The starting design was a 79-residue minibinder with three helices, set against a response regulator from Gammaproteobacteria, possibly a single domain of that protein.

Target sequence: MTISILICDDSNVARKQLQRILPEGWAANSQIVKDGQEALDVLRTQKIDLLFLDLTMPVLDGFSVLRIMQAEGIVINTIVISADIQDEAKRMVEAAGALDLIRKPVSANTLMNILNKHKLL

Starting binder sequence: MSAPFKEIIYEIVRIMSRSRMSEAYWQEWKRTYQEAEAIPDEEEKLEFLRRFREKMRAMMPIAAREREEAERRHGGRRQ

All structures and effects on binding were computed predictions, and none was measured experimentally.

The binder met the target through its first two helices. On helix 1, I9, Y10 and V13 gathered around target I68, K6 formed a salt bridge with target D41, and R14 hydrogen-bonded to the backbone of target V59. On helix 2, E23 paired with target R67, W26 lay against the same arginine, and Y33 covered target A71 and E72. Binder M1 rested on target R44.

## Trial 1: V13L+K30I+Q34R

Binder V13 touched target S64 and I68, while K30 and Q34 on helix 2 had no consistent partners. Together, the changes were predicted to strengthen binding, and the variant became the parent sequence, the best design so far and the basis for further changes.

L13 kept the valine's partners, I30 settled against target Q70 and A71, and R34 hydrogen-bonded to the backbone of both. Binder Y10 and W29 gained hydrogen bonds to target Q37 and the target R67 backbone, respectively, while M1 and K6 lost their earlier interactions. Better anchoring of helix 2 probably helped, although no change was tested alone.

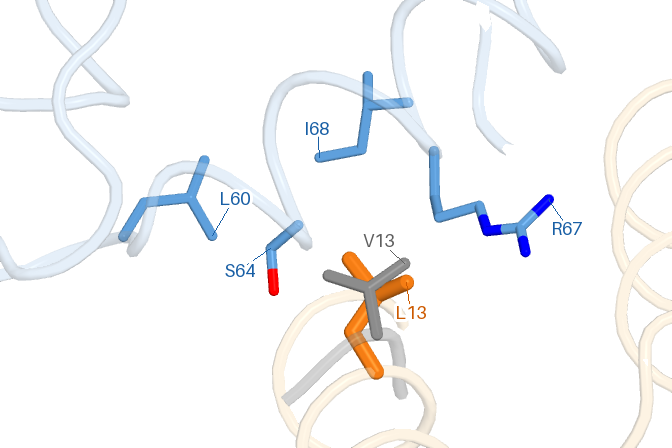
V13L beside target L60, S64, R67 and I68, with the old side chain in gray, the new one in orange and target residues in blue. The close-ups each come from a single predicted structure, whose polar contacts are dashed; the text goes by what most predictions agree on, which may be fewer bonds.

## Trial 2: R34H

Histidine replaced the binder arginine that bonded to the backbone of target Q70 and A71. This was predicted to weaken binding greatly, and the binder could no longer be placed reliably. Histidine is shorter and mostly neutral, so it probably could not reproduce arginine's hydrogen bonds to the backbone carbonyls.

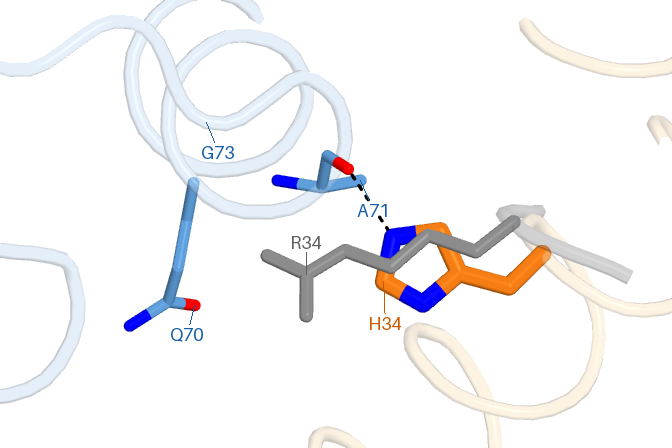
R34H with target Q70, A71 and G73.

## Trial 3: K6R+M21F+W29F

In the parent sequence, K6 grazed target Q37, loop residue M21 had no stable contact, and W29 bonded to the target R67 backbone while touching target A71. Predicted binding was much weaker, with no dependable bound arrangement. Phenylalanine lacks tryptophan's hydrogen-bond donor, but the trial could not assign the loss to any one change.

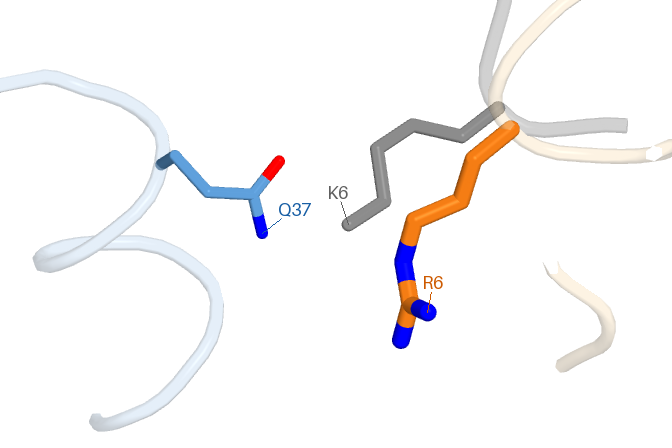
K6R near target Q37, with the variant overlaid on the parent's pose.

## Trial 4: K6Y

Binder K6, on helix 1 and only lightly in contact with target Q37, became tyrosine. The change was predicted to weaken binding sharply and left the binder's position uncertain. It exchanged a flexible, charged side chain for a bulky ring, but the lysine's slight contact did not explain so large an effect.

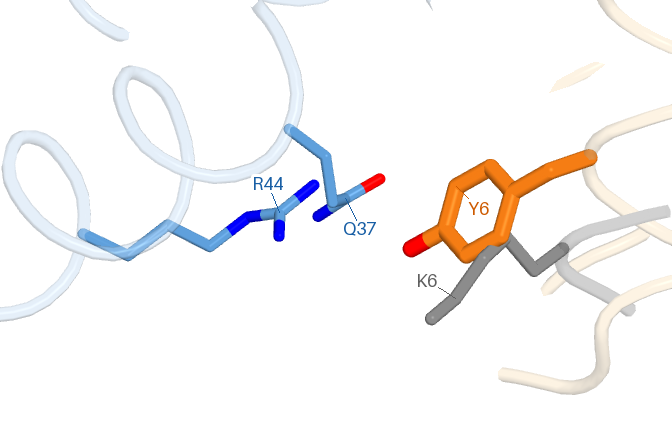
K6Y with target Q37 and R44.

## Trial 5: R34V

Valine took the place of binder R34, the hydrogen-bond donor to target Q70 and A71. A large weakening of binding was predicted, and no reliable complex emerged. Valine's short side chain cannot donate hydrogen bonds, which was the likely cause, and its branching is also a poor fit for helices.

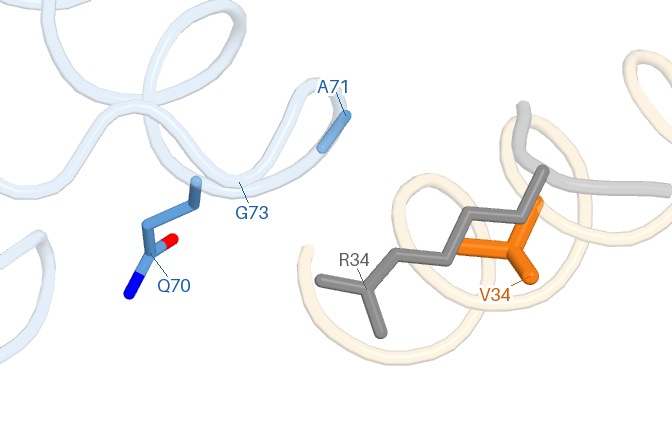
R34V overlaid on the parent's pose, with target Q70, A71 and G73.

## Trial 6: I30K+E37K+E43D

Binder I30 lay against target Q70 and A71, whereas E37 on helix 2 and E43 on helix 3 had no lasting contacts. The combination was predicted to weaken binding and was not kept.

K30 touched only target A71, and the hydrogen bonds from binder W29 to target R67 and from binder R34 to target Q70 disappeared. K37 gained a salt bridge with target E72, and D43 remained unengaged. Losing isoleucine's nonpolar packing may have loosened helix 2 by more than the new charge pair could offset.

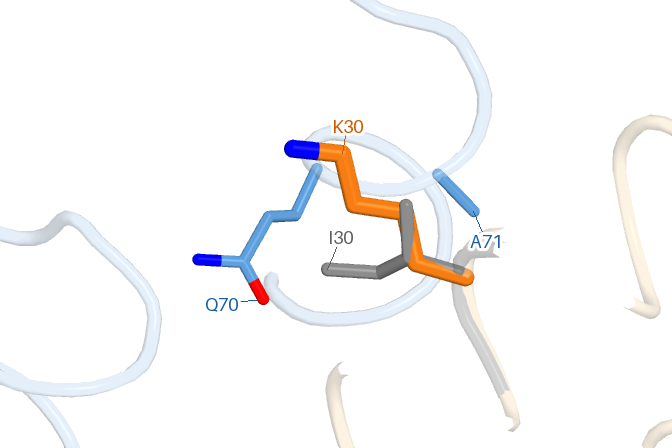
I30K with target Q70 and A71.

## Trial 7: S17N+I30P+A38R+F52Y

Of these binder residues, S17 brushed target S64 and I30 contacted target Q70 and A71, while A38 and F52 had no regular target partners. Binding was predicted to weaken severely, and the variant had no trustworthy placement. Proline was a plausible cause because it interrupts a helix's backbone hydrogen bonds, though its effect was not isolated.

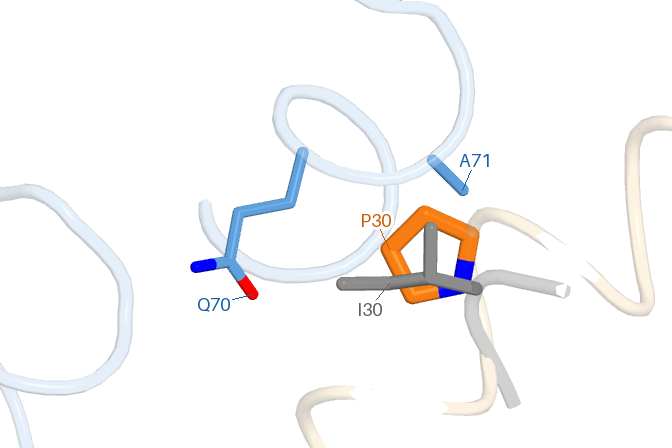
I30P superimposed on the parent's pose, beside target Q70 and A71.

## Trial 8: Y10P+L13H+E23M+R34M

All four binder residues sat in the interface: Y10 at target Q37 and L60, L13 at target S64 and I68, E23 at target R67, and R34 at target Q70 and A71. Replacing them was predicted to weaken binding greatly. The new contacts could not be established. A proline in helix 1, a polar ring in place of leucine, and the removal of a salt bridge and hydrogen bonds could all have contributed.

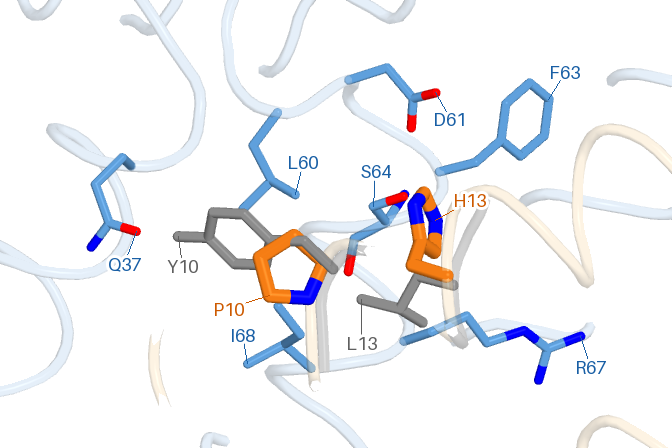
L13H and Y10P overlaid on the parent's pose, with target Q37, L60, D61, F63, S64, R67 and I68.

## Trial 9: K6R+I9K+E23Q+E37L

Binder I9 rested on target I68 and E23 paired with target R67. K6 only skimmed target Q37, and E37 had no steady partner. The prediction was for far weaker binding, without a well-defined complex. Placing a charge beside the nonpolar target I68 and neutralizing the partner of target R67 were both plausible costs.

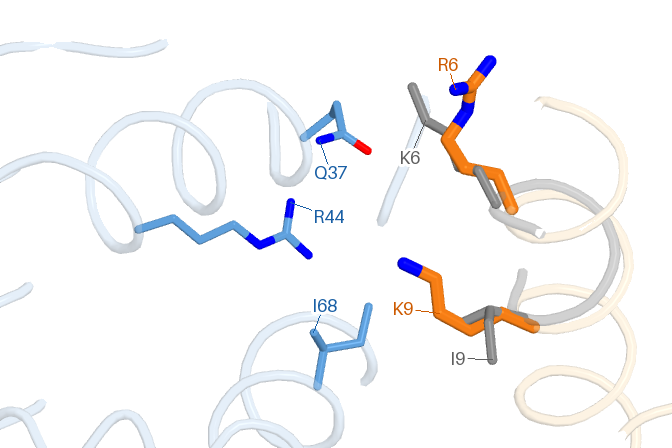
I9K and K6R on the parent's pose, with target Q37, R44 and I68.

## Trial 10: Y10R

Binder Y10, which hydrogen-bonded to target Q37 and leaned on target L60, became arginine. This change alone was predicted to weaken binding greatly, leaving no convincing placement. Arginine can also donate hydrogen bonds, so the site probably depended on the shape and nonpolar face of the tyrosine ring.

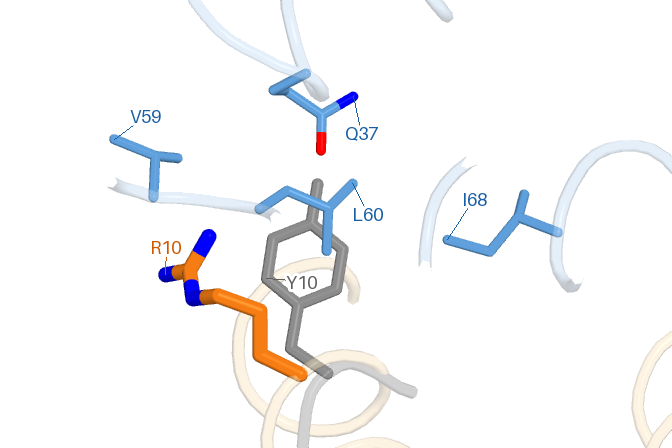
Y10R with target Q37, V59, L60 and I68.

## Trial 11: W26E+W29Y+Y33H

These aromatic residues lined binder helix 2, with W26 against target R67, W29 at target R67 and A71, and Y33 at target A71 and E72. Predicted binding fell steeply, and the bound arrangement was unresolved. Each replacement was smaller and more polar, suggesting a collective loss of packing surface.

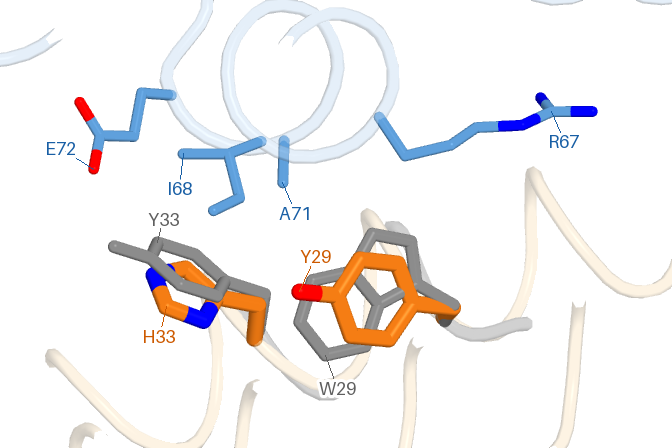
Y33H and W29Y overlaid on the parent's pose, with target R67, I68, A71 and E72.

## Trial 12: I9M+W26D+R34Y

In the parent sequence, I9 touched target I68, W26 covered target R67, and R34 bonded to the backbone of target Q70 and A71. The set was predicted to weaken binding markedly, and no contacts could be assigned with confidence. Losing R34 may have been sufficient, as in trials 2 and 5, and removing the tryptophan ring may have added to the cost.

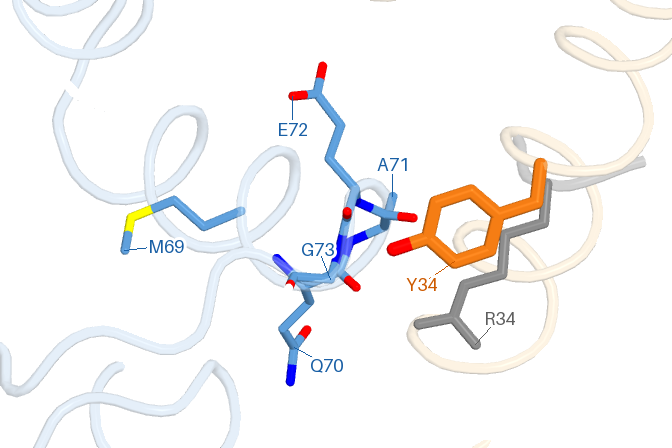
R34Y on the parent's pose, with target M69, Q70, A71, E72 and G73.

## Trial 13: Y33T

Threonine replaced binder Y33, which lay across target A71 and E72 and hydrogen-bonded to the latter. Much weaker binding was predicted, with no settled position for the binder. Threonine retains a hydroxyl group but probably held it too close to the helix to reach the glutamate, and it offered no ring for packing.

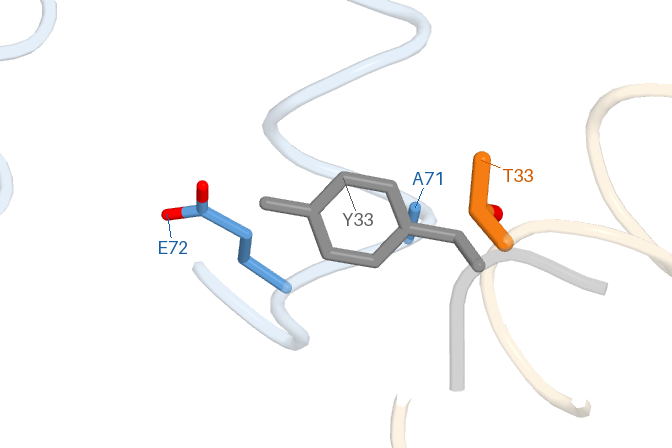
Y33T superimposed on the parent's pose, with target A71 and E72.

## Trial 14: I8L+S17E+E37R+A38R

Binder S17 on helix 1 made only a glancing contact with target S64, and I8, E37 and A38 had no consistent target contacts. These changes were predicted to strengthen binding greatly, and all four entered the parent sequence.

E17 lay against target F63 and hydrogen-bonded to both the side chain and backbone of target S64, despite the nearby negative charge of target D61. R37 formed a salt bridge with target E72, while L8 and R38 stayed unengaged. Positions 17 and 37 were therefore the likeliest contributors, although their shares could not be separated. A similar salt bridge in trial 6 had not been enough to improve that variant.

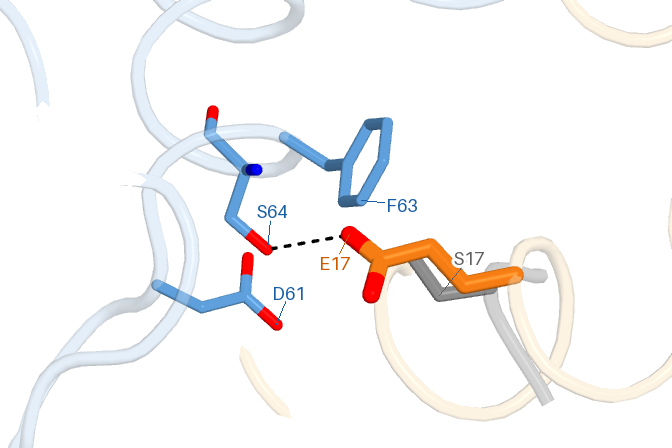
S17E with target D61, F63 and S64.

## Trial 15: W29F

Binder W29, still hydrogen-bonded to the backbone of target R67, became phenylalanine. The change was predicted to strengthen binding and was carried forward.

F29 packed against target R67 in place of that bond. Binder E17 lost its bond to the target S64 backbone, and binder E23 lost a contact with target A95. The smaller ring may have fitted better, though the contacts did not clearly explain the gain. The loss in trial 3, which included W29F, thus probably reflected the accompanying changes or the earlier parent sequence.

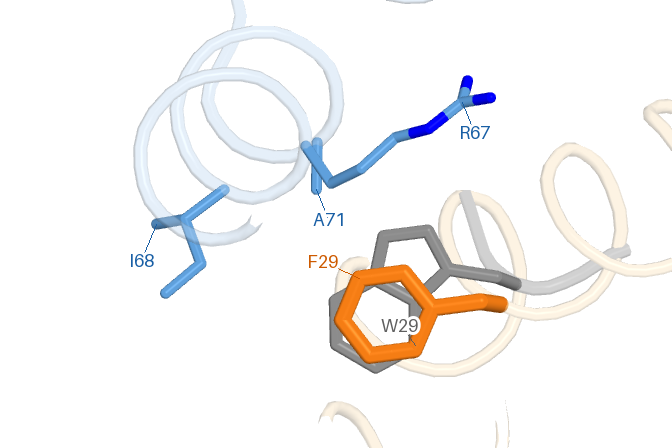
W29F with target R67, I68 and A71.

## Trial 16: I9E+E17Q+E23W+R34W

Binder I9 now only grazed target I68. E17 engaged target F63 and S64, E23 paired with target R67, and R34 held target Q70 and A71. The combination was predicted to weaken binding severely and gave no credible bound structure. Removing the R34 hydrogen bonds and the E23 salt bridge probably contributed, as might a new charge near target I68.

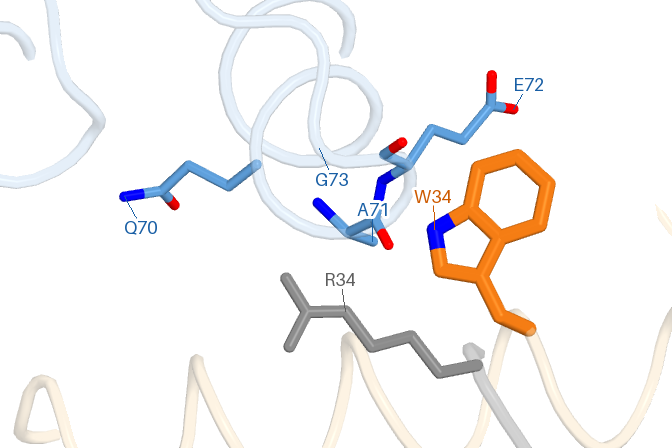
R34W overlaid on the parent's pose, with target Q70, A71, E72 and G73.

## Trial 17: R34L

Leucine replaced binder R34, which bonded to the backbone of target Q70 and A71 and also packed against the alanine. Binding was predicted to weaken greatly. L34 scarcely reached target A71, and binder E17 lost its contact with target F63. Because leucine suits helices well, the result pointed to arginine's reach and hydrogen bonding as the missing properties.

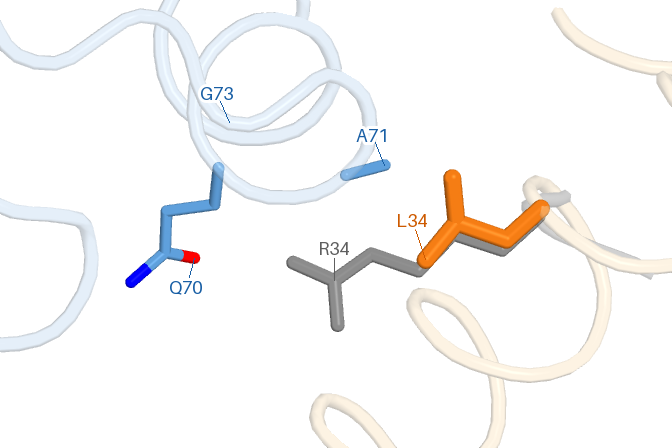
R34L with target Q70, A71 and G73.

## Trial 18: M1K

The binder's N-terminal M1, in faint contact with target R44 and E72, became lysine. Predicted binding was essentially unchanged, so the parent sequence was retained. K1 formed a salt bridge with target E72 but also approached the positive target R44, and the two effects may have cancelled. Binder E17 regained its bond to the target S64 backbone, while both it and binder W26 lost their packing against target F63.

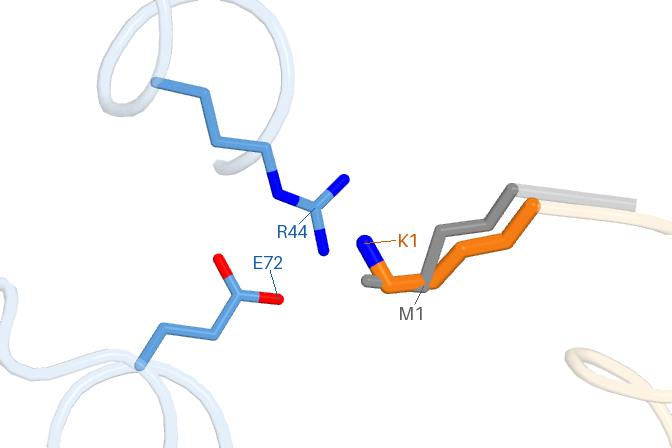
M1K with target R44 and E72.

## The resulting design and the target's preferences

The best design came from trial 15 and carried I8L+V13L+S17E+W29F+K30I+Q34R+E37R+A38R. It was predicted to bind far more strongly than the starting design, with a confidently modelled interface.

Final binder sequence: MSAPFKELIYEILRIMERSRMSEAYWQEFIRTYREARRIPDEEEKLEFLRRFREKMRAMMPIAAREREEAERRHGGRRQ

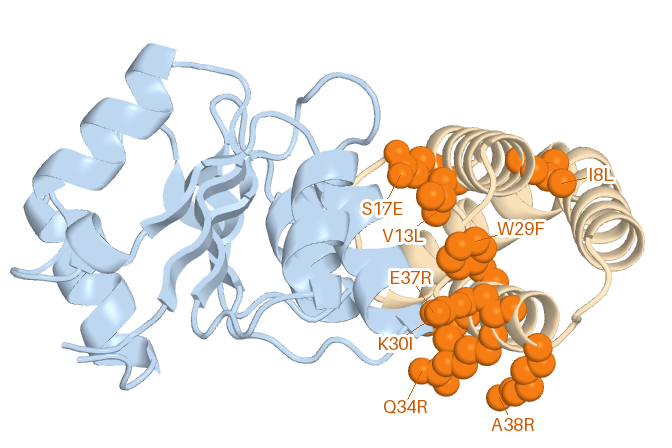
The final complex, with the target in pale blue, the binder in pale orange and side chains that differ from the start as orange spheres.

The predictions favored a binder that combined nonpolar packing and long polar side chains along the target helix from F63 to E72. On binder helix 1, this meant tyrosine at position 10 for target Q37 and L60, an aliphatic residue at 13 for target S64 and I68, and glutamate at 17 for target F63 and S64. Binder R20, in the following loop, paired with target E88 but was never varied.

On binder helix 2, the favored design surrounded target R67 with an acid at 23 and aromatic rings at 26 and 29, with phenylalanine preferred to tryptophan at 29. It met target Q70, A71 and E72 with isoleucine at 30, tyrosine at 33, arginine at 34 and a positive charge at 37. Single changes supported Y10, F29, Y33 and R34 directly, whereas the other preferences rested on contacts and combined changes.

The predictions argued most consistently against replacing binder R34, and also against removing the rings at 10 and 33 or placing tyrosine at 6. With less certainty, they disfavored prolines in the contact helices, charges at the packing positions 9, 26 and 30, and loss of the acid facing target R67.